# Tuning a minibinder against a bacterial RidA family protein

The target is a bacterial protein of the RidA family. The site lies across two of its helices and the adjoining loops, where nonpolar side chains sit beside lysines and arginines.

Target sequence: MALSKKRKPARRKSARQEISVPGLNPPISHYTDAVRFGNLLFLSGLAPLDAKGRLVGGSDPAKQTLKIFRNMKRILDAAGVGFGDVLKVTVYLTHIADRPKINPVRQAFFGKSRPASTLVEVSNLVIPGMRVEIEAVVGLPD

Starting minibinder, 70 residues: MNTDFTIKNSSDKGVFAMLAMVAKGDIDLAQEFIKPVTKFYDAEEDGGSDEVKQKYLDKMSAVAKKFAAQ

Backbone model:
Amino acid sequence: MALSKKRKPARRKSARQEISVPGLNPPISHYTDAVRFGNLLFLSGLAPLDAKGRLVGGSDPAKQTLKIFRNMKRILDAAGVGFGDVLKVTVYLTHIADRPKINPVRQAFFGKSRPASTLVEVSNLVIPGMRVEIEAVVGLPD
Amino acid sequence: MNTDFTIKNSSDKGVFAMLAMVAKGDIDLAQEFIKPVTKFYDAEEDGGSDEVKQKYLDKMSAVAKKFAAQ
Repeated sequence: MALSKKRKPARRKSARQEISVPGLNPPISHYTDAVRFGNLLFLSGLAPLDAKGRLVGGSDPAKQTLKIFRNMKRILDAAGVGFGDVLKVTVYLTHIADRPKINPVRQAFFGKSRPASTLVEVSNLVIPGMRVEIEAVVGLPD
Repeated sequence: MNTDFTIKNSSDKGVFAMLAMVAKGDIDLAQEFIKPVTKFYDAEEDGGSDEVKQKYLDKMSAVAKKFAAQ
């Protein structure tokens, strides 16, 4: 009996999809706003920038975090899901002491939902004056 | 002492009220508050009318008044 090594499952044609969301700042590097793979959506790191790429919130990390979650909401809305569907967040701070300033903003958006979370300090972020950047992985309904 | 929680502009007062709600542990009210806050700032950035912006300022104020009444 010969083992059938010739039959391979067909590659799923639309398993990976790049997503661009209107109303966000244009990409400043080689990335898209999100990538969908099956029922998962991987968001690019979100910065506190308006649609013209200007920093929102000044030097206030709470105001910057508010803008980041407003940007995230645009992606979530476009995908037909909400903050309760977010599986994982990673929070990058330039100053670890900002954690108590930004966490209440996070709690206001997520409410009872508690995504998996990493929060770390980094030496720098890409836009001068940025204190916060947040990326996420989101679950989509089948 | 001013106990008027009417939100008259979008600047620091909106963010301050939200932070106060969370600090008091009222996460449900903070979540109710963040919805009109988000709509107000989006309207401001997107060039929304004064009427639309005022609508969401009024909704923010209504939630802030619930908070003050606790």

The binder's first helix lies against target P104, V105 and A108. Its second runs from target Q107 and G111, past F109 and L66, to the basic K67, R70 and R74. All structures and binding outcomes here are computed, and none has been measured. Each trial makes one mutation in the current lead, which to begin with is the starting design.

## 1. D12R

Binder D12, in the first helix, forms a salt bridge with target K63. Reversing its charge is predicted to leave binding about the same, so the lead is unchanged. R12 only grazes K63, and binder I34 loses contact with target A108. This salt bridge seems dispensable, as solvent-exposed ion pairs often are.

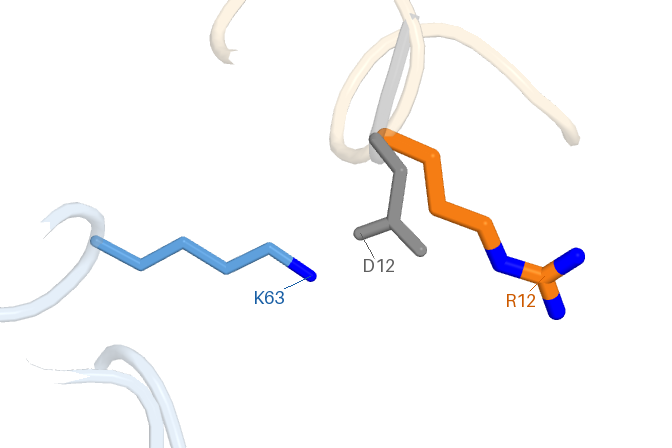
D12R beside target K63, with the old side chain in gray, the new one in orange and target residues in blue. In every panel, a dashed line is a polar contact in that particular model; the text counts only contacts that most of the models share.

## 2. V22R

Binder V22, further along the first helix, rests against target P104 and Q107. With arginine here, predicted binding hardly moves, and the mutation is not kept.

R22 finds no lasting partner. Binder M18 and L19 lose contacts around target P104, V105 and A108, while binder F16 gains A62, K63 and L66. The gains and losses may roughly cancel.

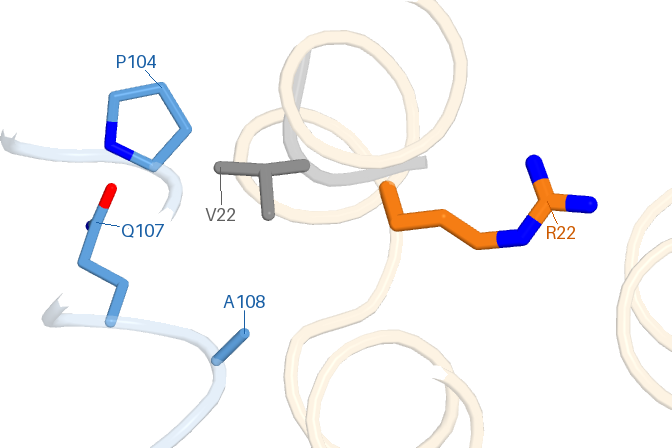
V22R with target P104, Q107 and A108.

## 3. E45R

Binder E45, in the second helix, makes salt bridges with target K67 and R70. The arginine variant is predicted to bind far worse and is discarded. It has no reliable modelled pose, so its contacts cannot be read. The likely cause is that a positive charge now faces the basic residues that glutamate attracted.

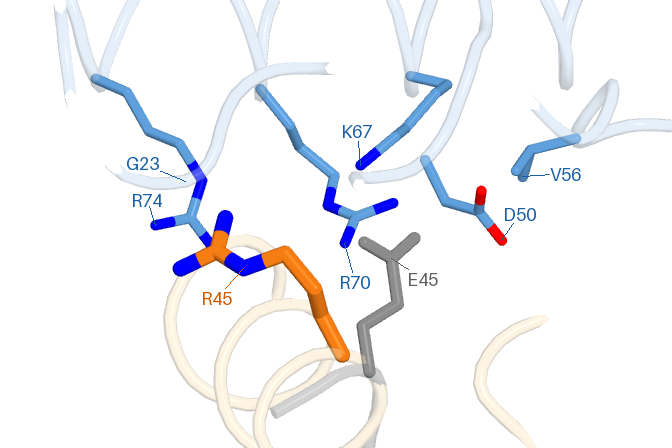
E45R laid onto the earlier design's pose, near target D50, K67, R70 and R74.

## 4. I27L

Binder I27, early in the second helix, touches target Q107 and G111. Leucine makes no real difference to predicted binding, and isoleucine stays. L27 keeps G111 but loses Q107, while target A108 trades binder I34 for V22. This end of the site appears to tolerate a differently branched side chain of the same size.

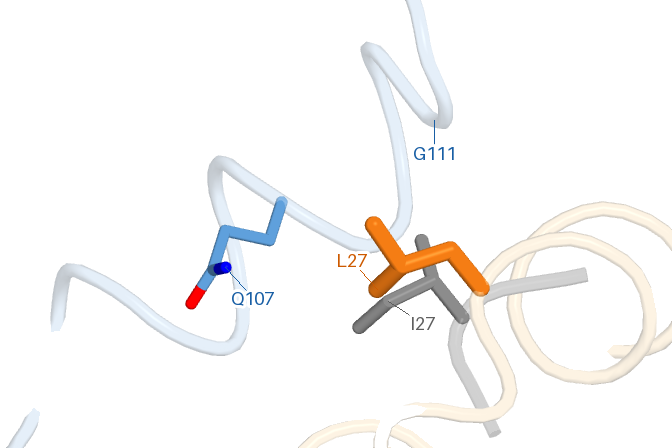
I27L with target Q107 and G111.

## 5. E45K

Lysine now replaces binder E45, the partner of target K67 and R70. This is predicted to weaken binding severely, so glutamate remains. Again no trustworthy pose emerges. The similar results for lysine and arginine point to their shared positive charge, although lost attraction and added repulsion cannot be separated without a neutral variant.

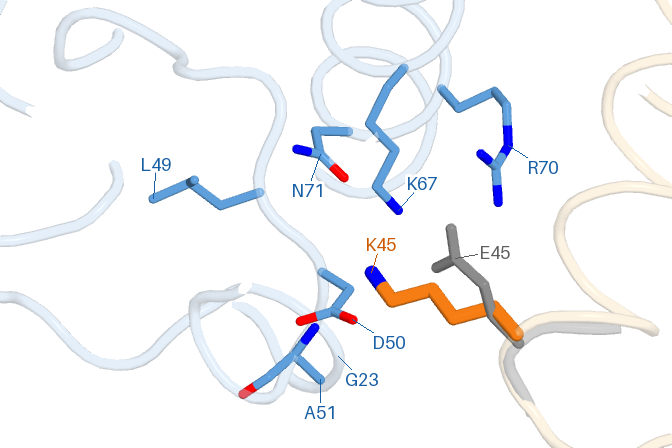
E45K laid onto the earlier design's pose, near target D50, K67, R70 and N71.

## 6. L19A

Binder L19, in the first helix, leans on target P104. The alanine variant is predicted to bind about as well as the current lead and is not adopted. A19 still reaches P104, which suggests that a methyl group is enough in this pose.

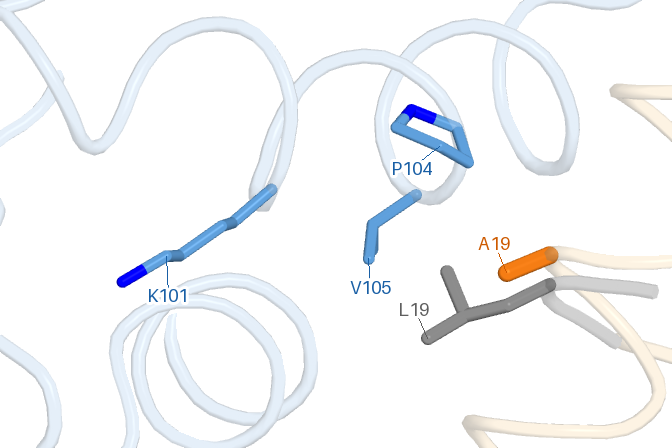
L19A with target K101, P104 and V105.

## 7. V22Y

Tyrosine takes the place of binder V22, which contacts target P104 and Q107. The variant is predicted to bind better and becomes the current lead.

Y22 itself has no consistent target contact. Instead the pose shifts, and binder F16 settles against target A62, K63 and L66. Binder M18 leaves V105 and A108, and binder V37 leaves L66. The benefit is probably indirect, with a bulky residue favoring a placement that puts the F16 ring to use. However, V22R also recruited F16 without a predicted gain, so that contact cannot be the whole explanation.

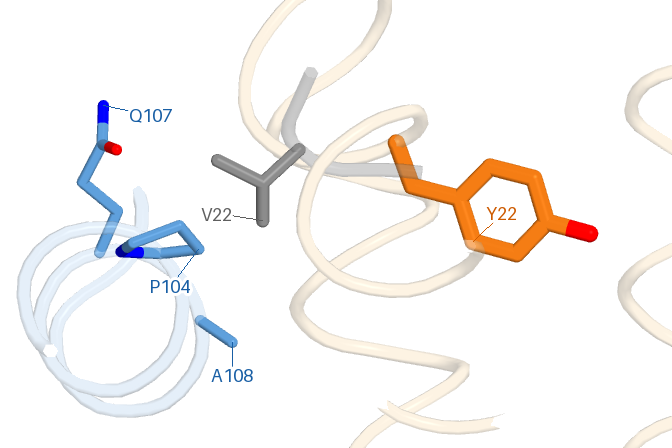
V22Y with target P104, Q107 and A108.

## 8. F16G

In the new lead, binder F16 sits against target A62, K63, L66 and V105, spanning both helices of the site. Glycine is predicted to weaken binding sharply, and phenylalanine is retained.

G16 makes no lasting contact. Binder M18 and Y22 pick up contacts near target P104 and A108, while binder A20, A23 and I27 lose P104, Q107 and K112, respectively. Removing the ring probably leaves a nonpolar patch uncovered, and glycine may also destabilize the helix.

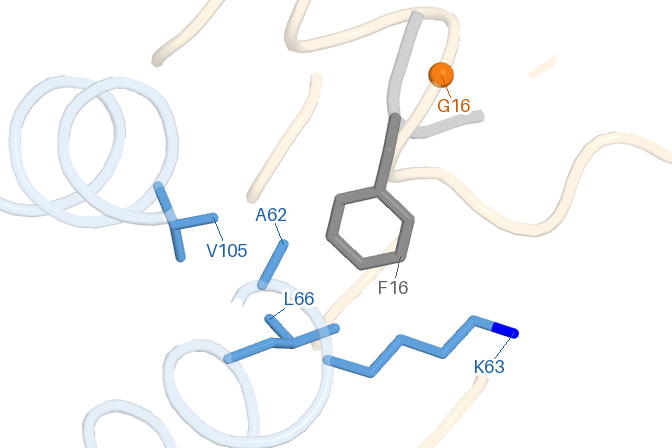
F16G with target A62, K63, L66 and V105.

## 9. L19S

Binder L19 now contacts both P104 and V105 on the target. With serine, the design is predicted to bind worse, so the lead stands.

S19 merely brushes P104. Binder F16 loses A62, K63 and L66, while binder M18 returns to V105 and A108, and Y22 meets target N103. A small polar residue probably suits this nonpolar surface poorly. Since alanine was tolerated before V22Y, the shifted pose may also depend more on leucine's bulk.

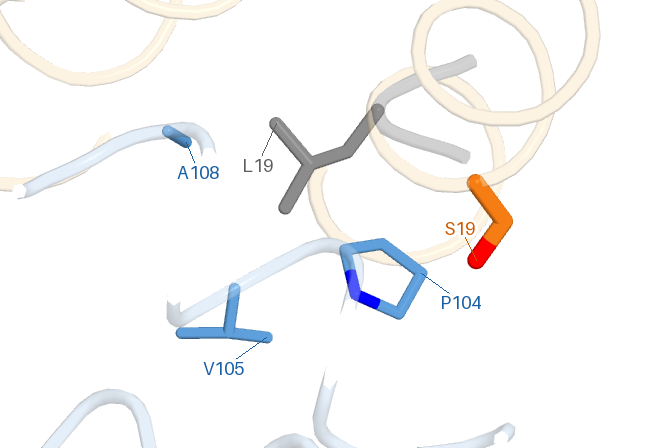
L19S with target P104, V105 and A108.

## 10. Y41K

Binder Y41, in the second helix, lies against target K63 and L66. Lysine here is predicted to make binding much weaker and is not carried forward. No dependable pose is found. Plausibly the mutation both removes a ring that covers L66 and brings positive charge close to target K63, K67 and R70.

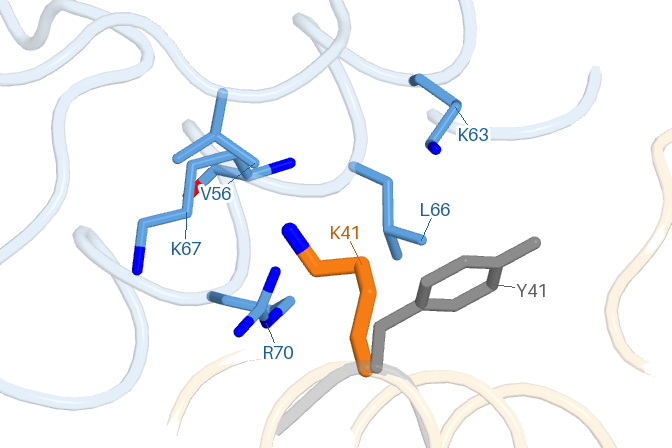
Y41K laid onto the earlier design's pose, near target K63, L66, K67 and R70.

## 11. T38F

Binder T38, about a turn before Y41, touches target R70. The phenylalanine variant is predicted to bind worse, and threonine stays.

F38 reaches target R70, K73 and F109, but binder I34 loses L66 and binder Y41 loses K63. The large ring may prop the helix away from the surface, so a residue can gain contacts at its neighbors' expense.

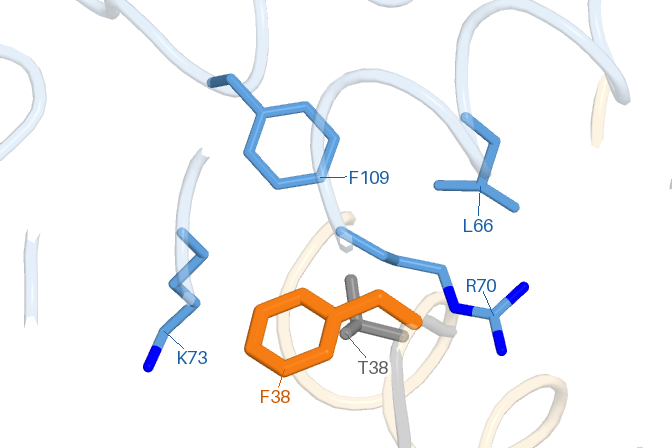
T38F with target L66, R70, K73 and F109.

## 12. V15I

Binder V15 sits next to F16 in the first helix and has no regular contact with the target. Isoleucine is predicted to strengthen binding, and the design carrying V22Y and V15I becomes the current lead.

I15 makes no regular contact either, so the interface does not explain the gain. Isoleucine favors helices somewhat more than valine and might improve the binder's own packing, but that is conjecture.

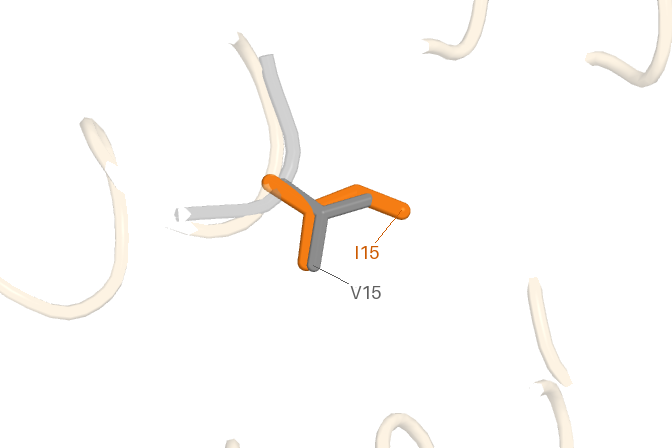
V15I, with no target residue close enough to be drawn.

## 13. I34V

Binder I34, midway along the second helix, contacts target L66, A108 and F109. Shortening it to valine leaves predicted binding essentially level, and the lead keeps isoleucine.

V34 holds A108 and F109 but no longer reaches L66, which binder V37 picks up. Binder Q31 also gains a hydrogen bond to the backbone of target F109. These neighbors may compensate for the missing carbon.

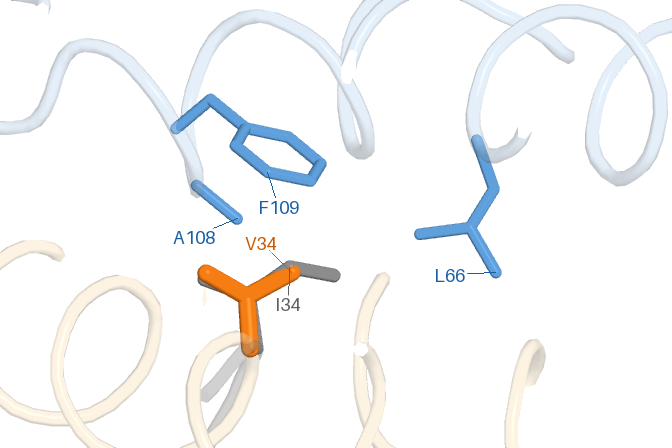
I34V with target L66, A108 and F109.

## 14. K8E

Binder K8 lies in a loop and has no persistent target contact. The glutamate variant is predicted to bind much as before and is set aside. E8 also stays clear of the target, probably too far from the basic patch for its charge to matter.

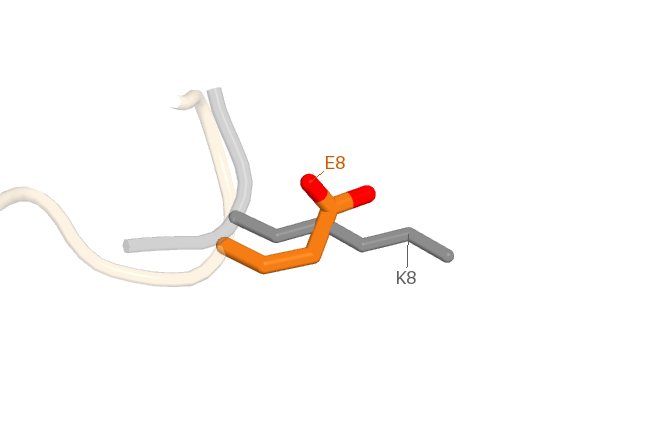
K8E, with no target residue close enough to be drawn.

## 15. L19A

Alanine is tried again at binder position 19, where leucine now touches target V105 and A108. In this background it is predicted to weaken binding, so L19 remains.

A19 scarcely reaches P104, and the pose shifts. Binder F16 loses target A62, K63 and L66, while binder I15 moves onto A62 and K63, and Y22 meets N103. Serine displaced F16 too, suggesting that leucine's bulk supports the pose adopted after V22Y. A mutation that was neutral in the starting design needs retesting once the binder has moved.

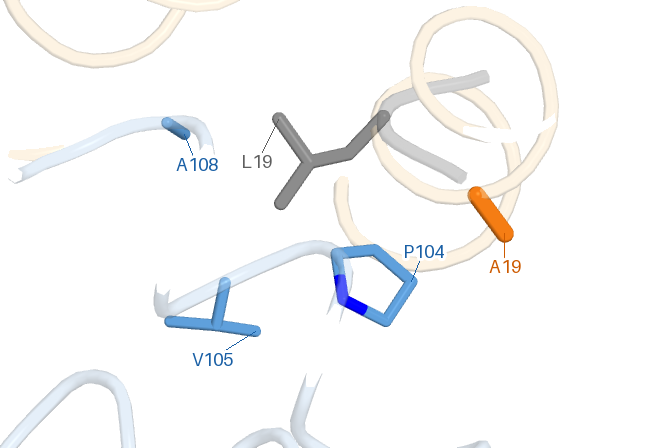
L19A with target P104, V105 and A108.

## 16. K59E

Binder K59, in the third helix, makes no sustained contact with the target. Predicted binding is about the same with glutamate, and the lead does not change. E59 finds no partner either. As with K8E, negative charge away from the interface seems to offer little.

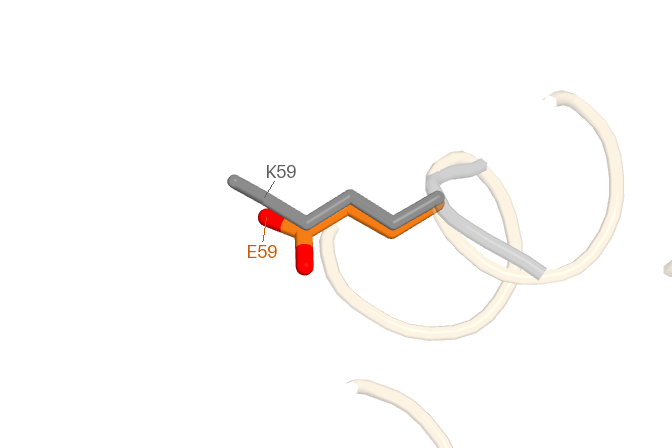
K59E, with no target residue close enough to be drawn.

## 17. F33L

Binder F33, beside I34 in the second helix, does not consistently touch the target. The leucine variant is predicted to bind worse and is dropped.

L33 stays off the target too, yet binder I34 loses target L66 and binder Y41 loses K63. The ring may brace the second helix from within the binder, holding those residues in position.

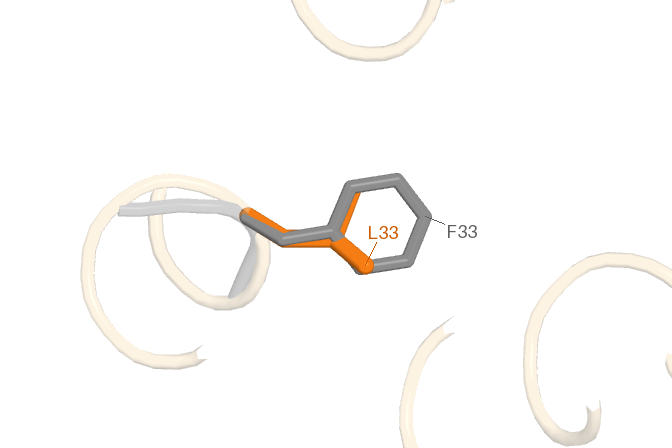
F33L, with no target residue close enough to be drawn.

## The final design

The best design carries V15I and V22Y. It is predicted to bind far better than the starting design, with a confidently modelled interface, even though neither new side chain makes steady contact with the target.

Final sequence: MNTDFTIKNSSDKGIFAMLAMYAKGDIDLAQEFIKPVTKFYDAEEDGGSDEVKQKYLDKMSAVAKKFAAQ

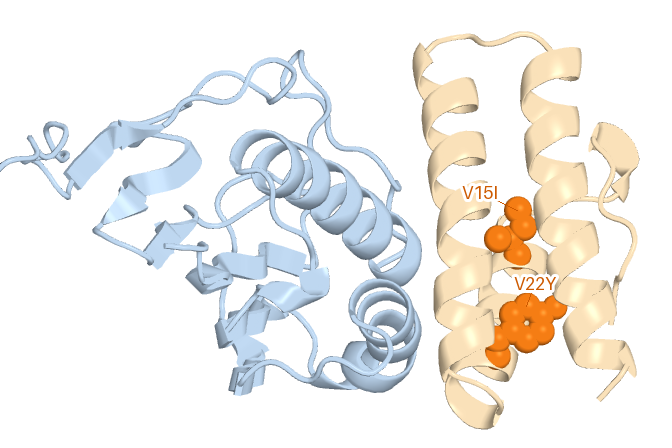
The whole final complex, with the target in pale blue, the binder in pale orange and the side chains that differ from the start as orange spheres.

## What this target wants from a binder

The predictions favor nonpolar cover across both target helices. That means a large ring at binder F16 against target A62, K63, L66 and V105, a leucine-sized side chain at binder 19 against V105 and A108, and an aromatic at binder 41 over K63 and L66. Binder 34, facing A108 and F109, accepts isoleucine or valine, and binder 27, near G111, accepts isoleucine or leucine.

At the basic patch they favor an acid at binder 45, paired with target K67 and R70, despite the nearby target D50. Binder D42 and D28 also form modelled salt bridges, with R70 and K112 respectively, but neither was mutated. Charge appears to matter little at binder 8, 12 and 59.

Behind the interface, the predictions favor binder Y22, I15 and F33, which probably help to position the contacting residues. They argue against positive charge at binder 41 or 45, glycine at 16, a bulky ring at 38 and, in the final pose, a small side chain at 19.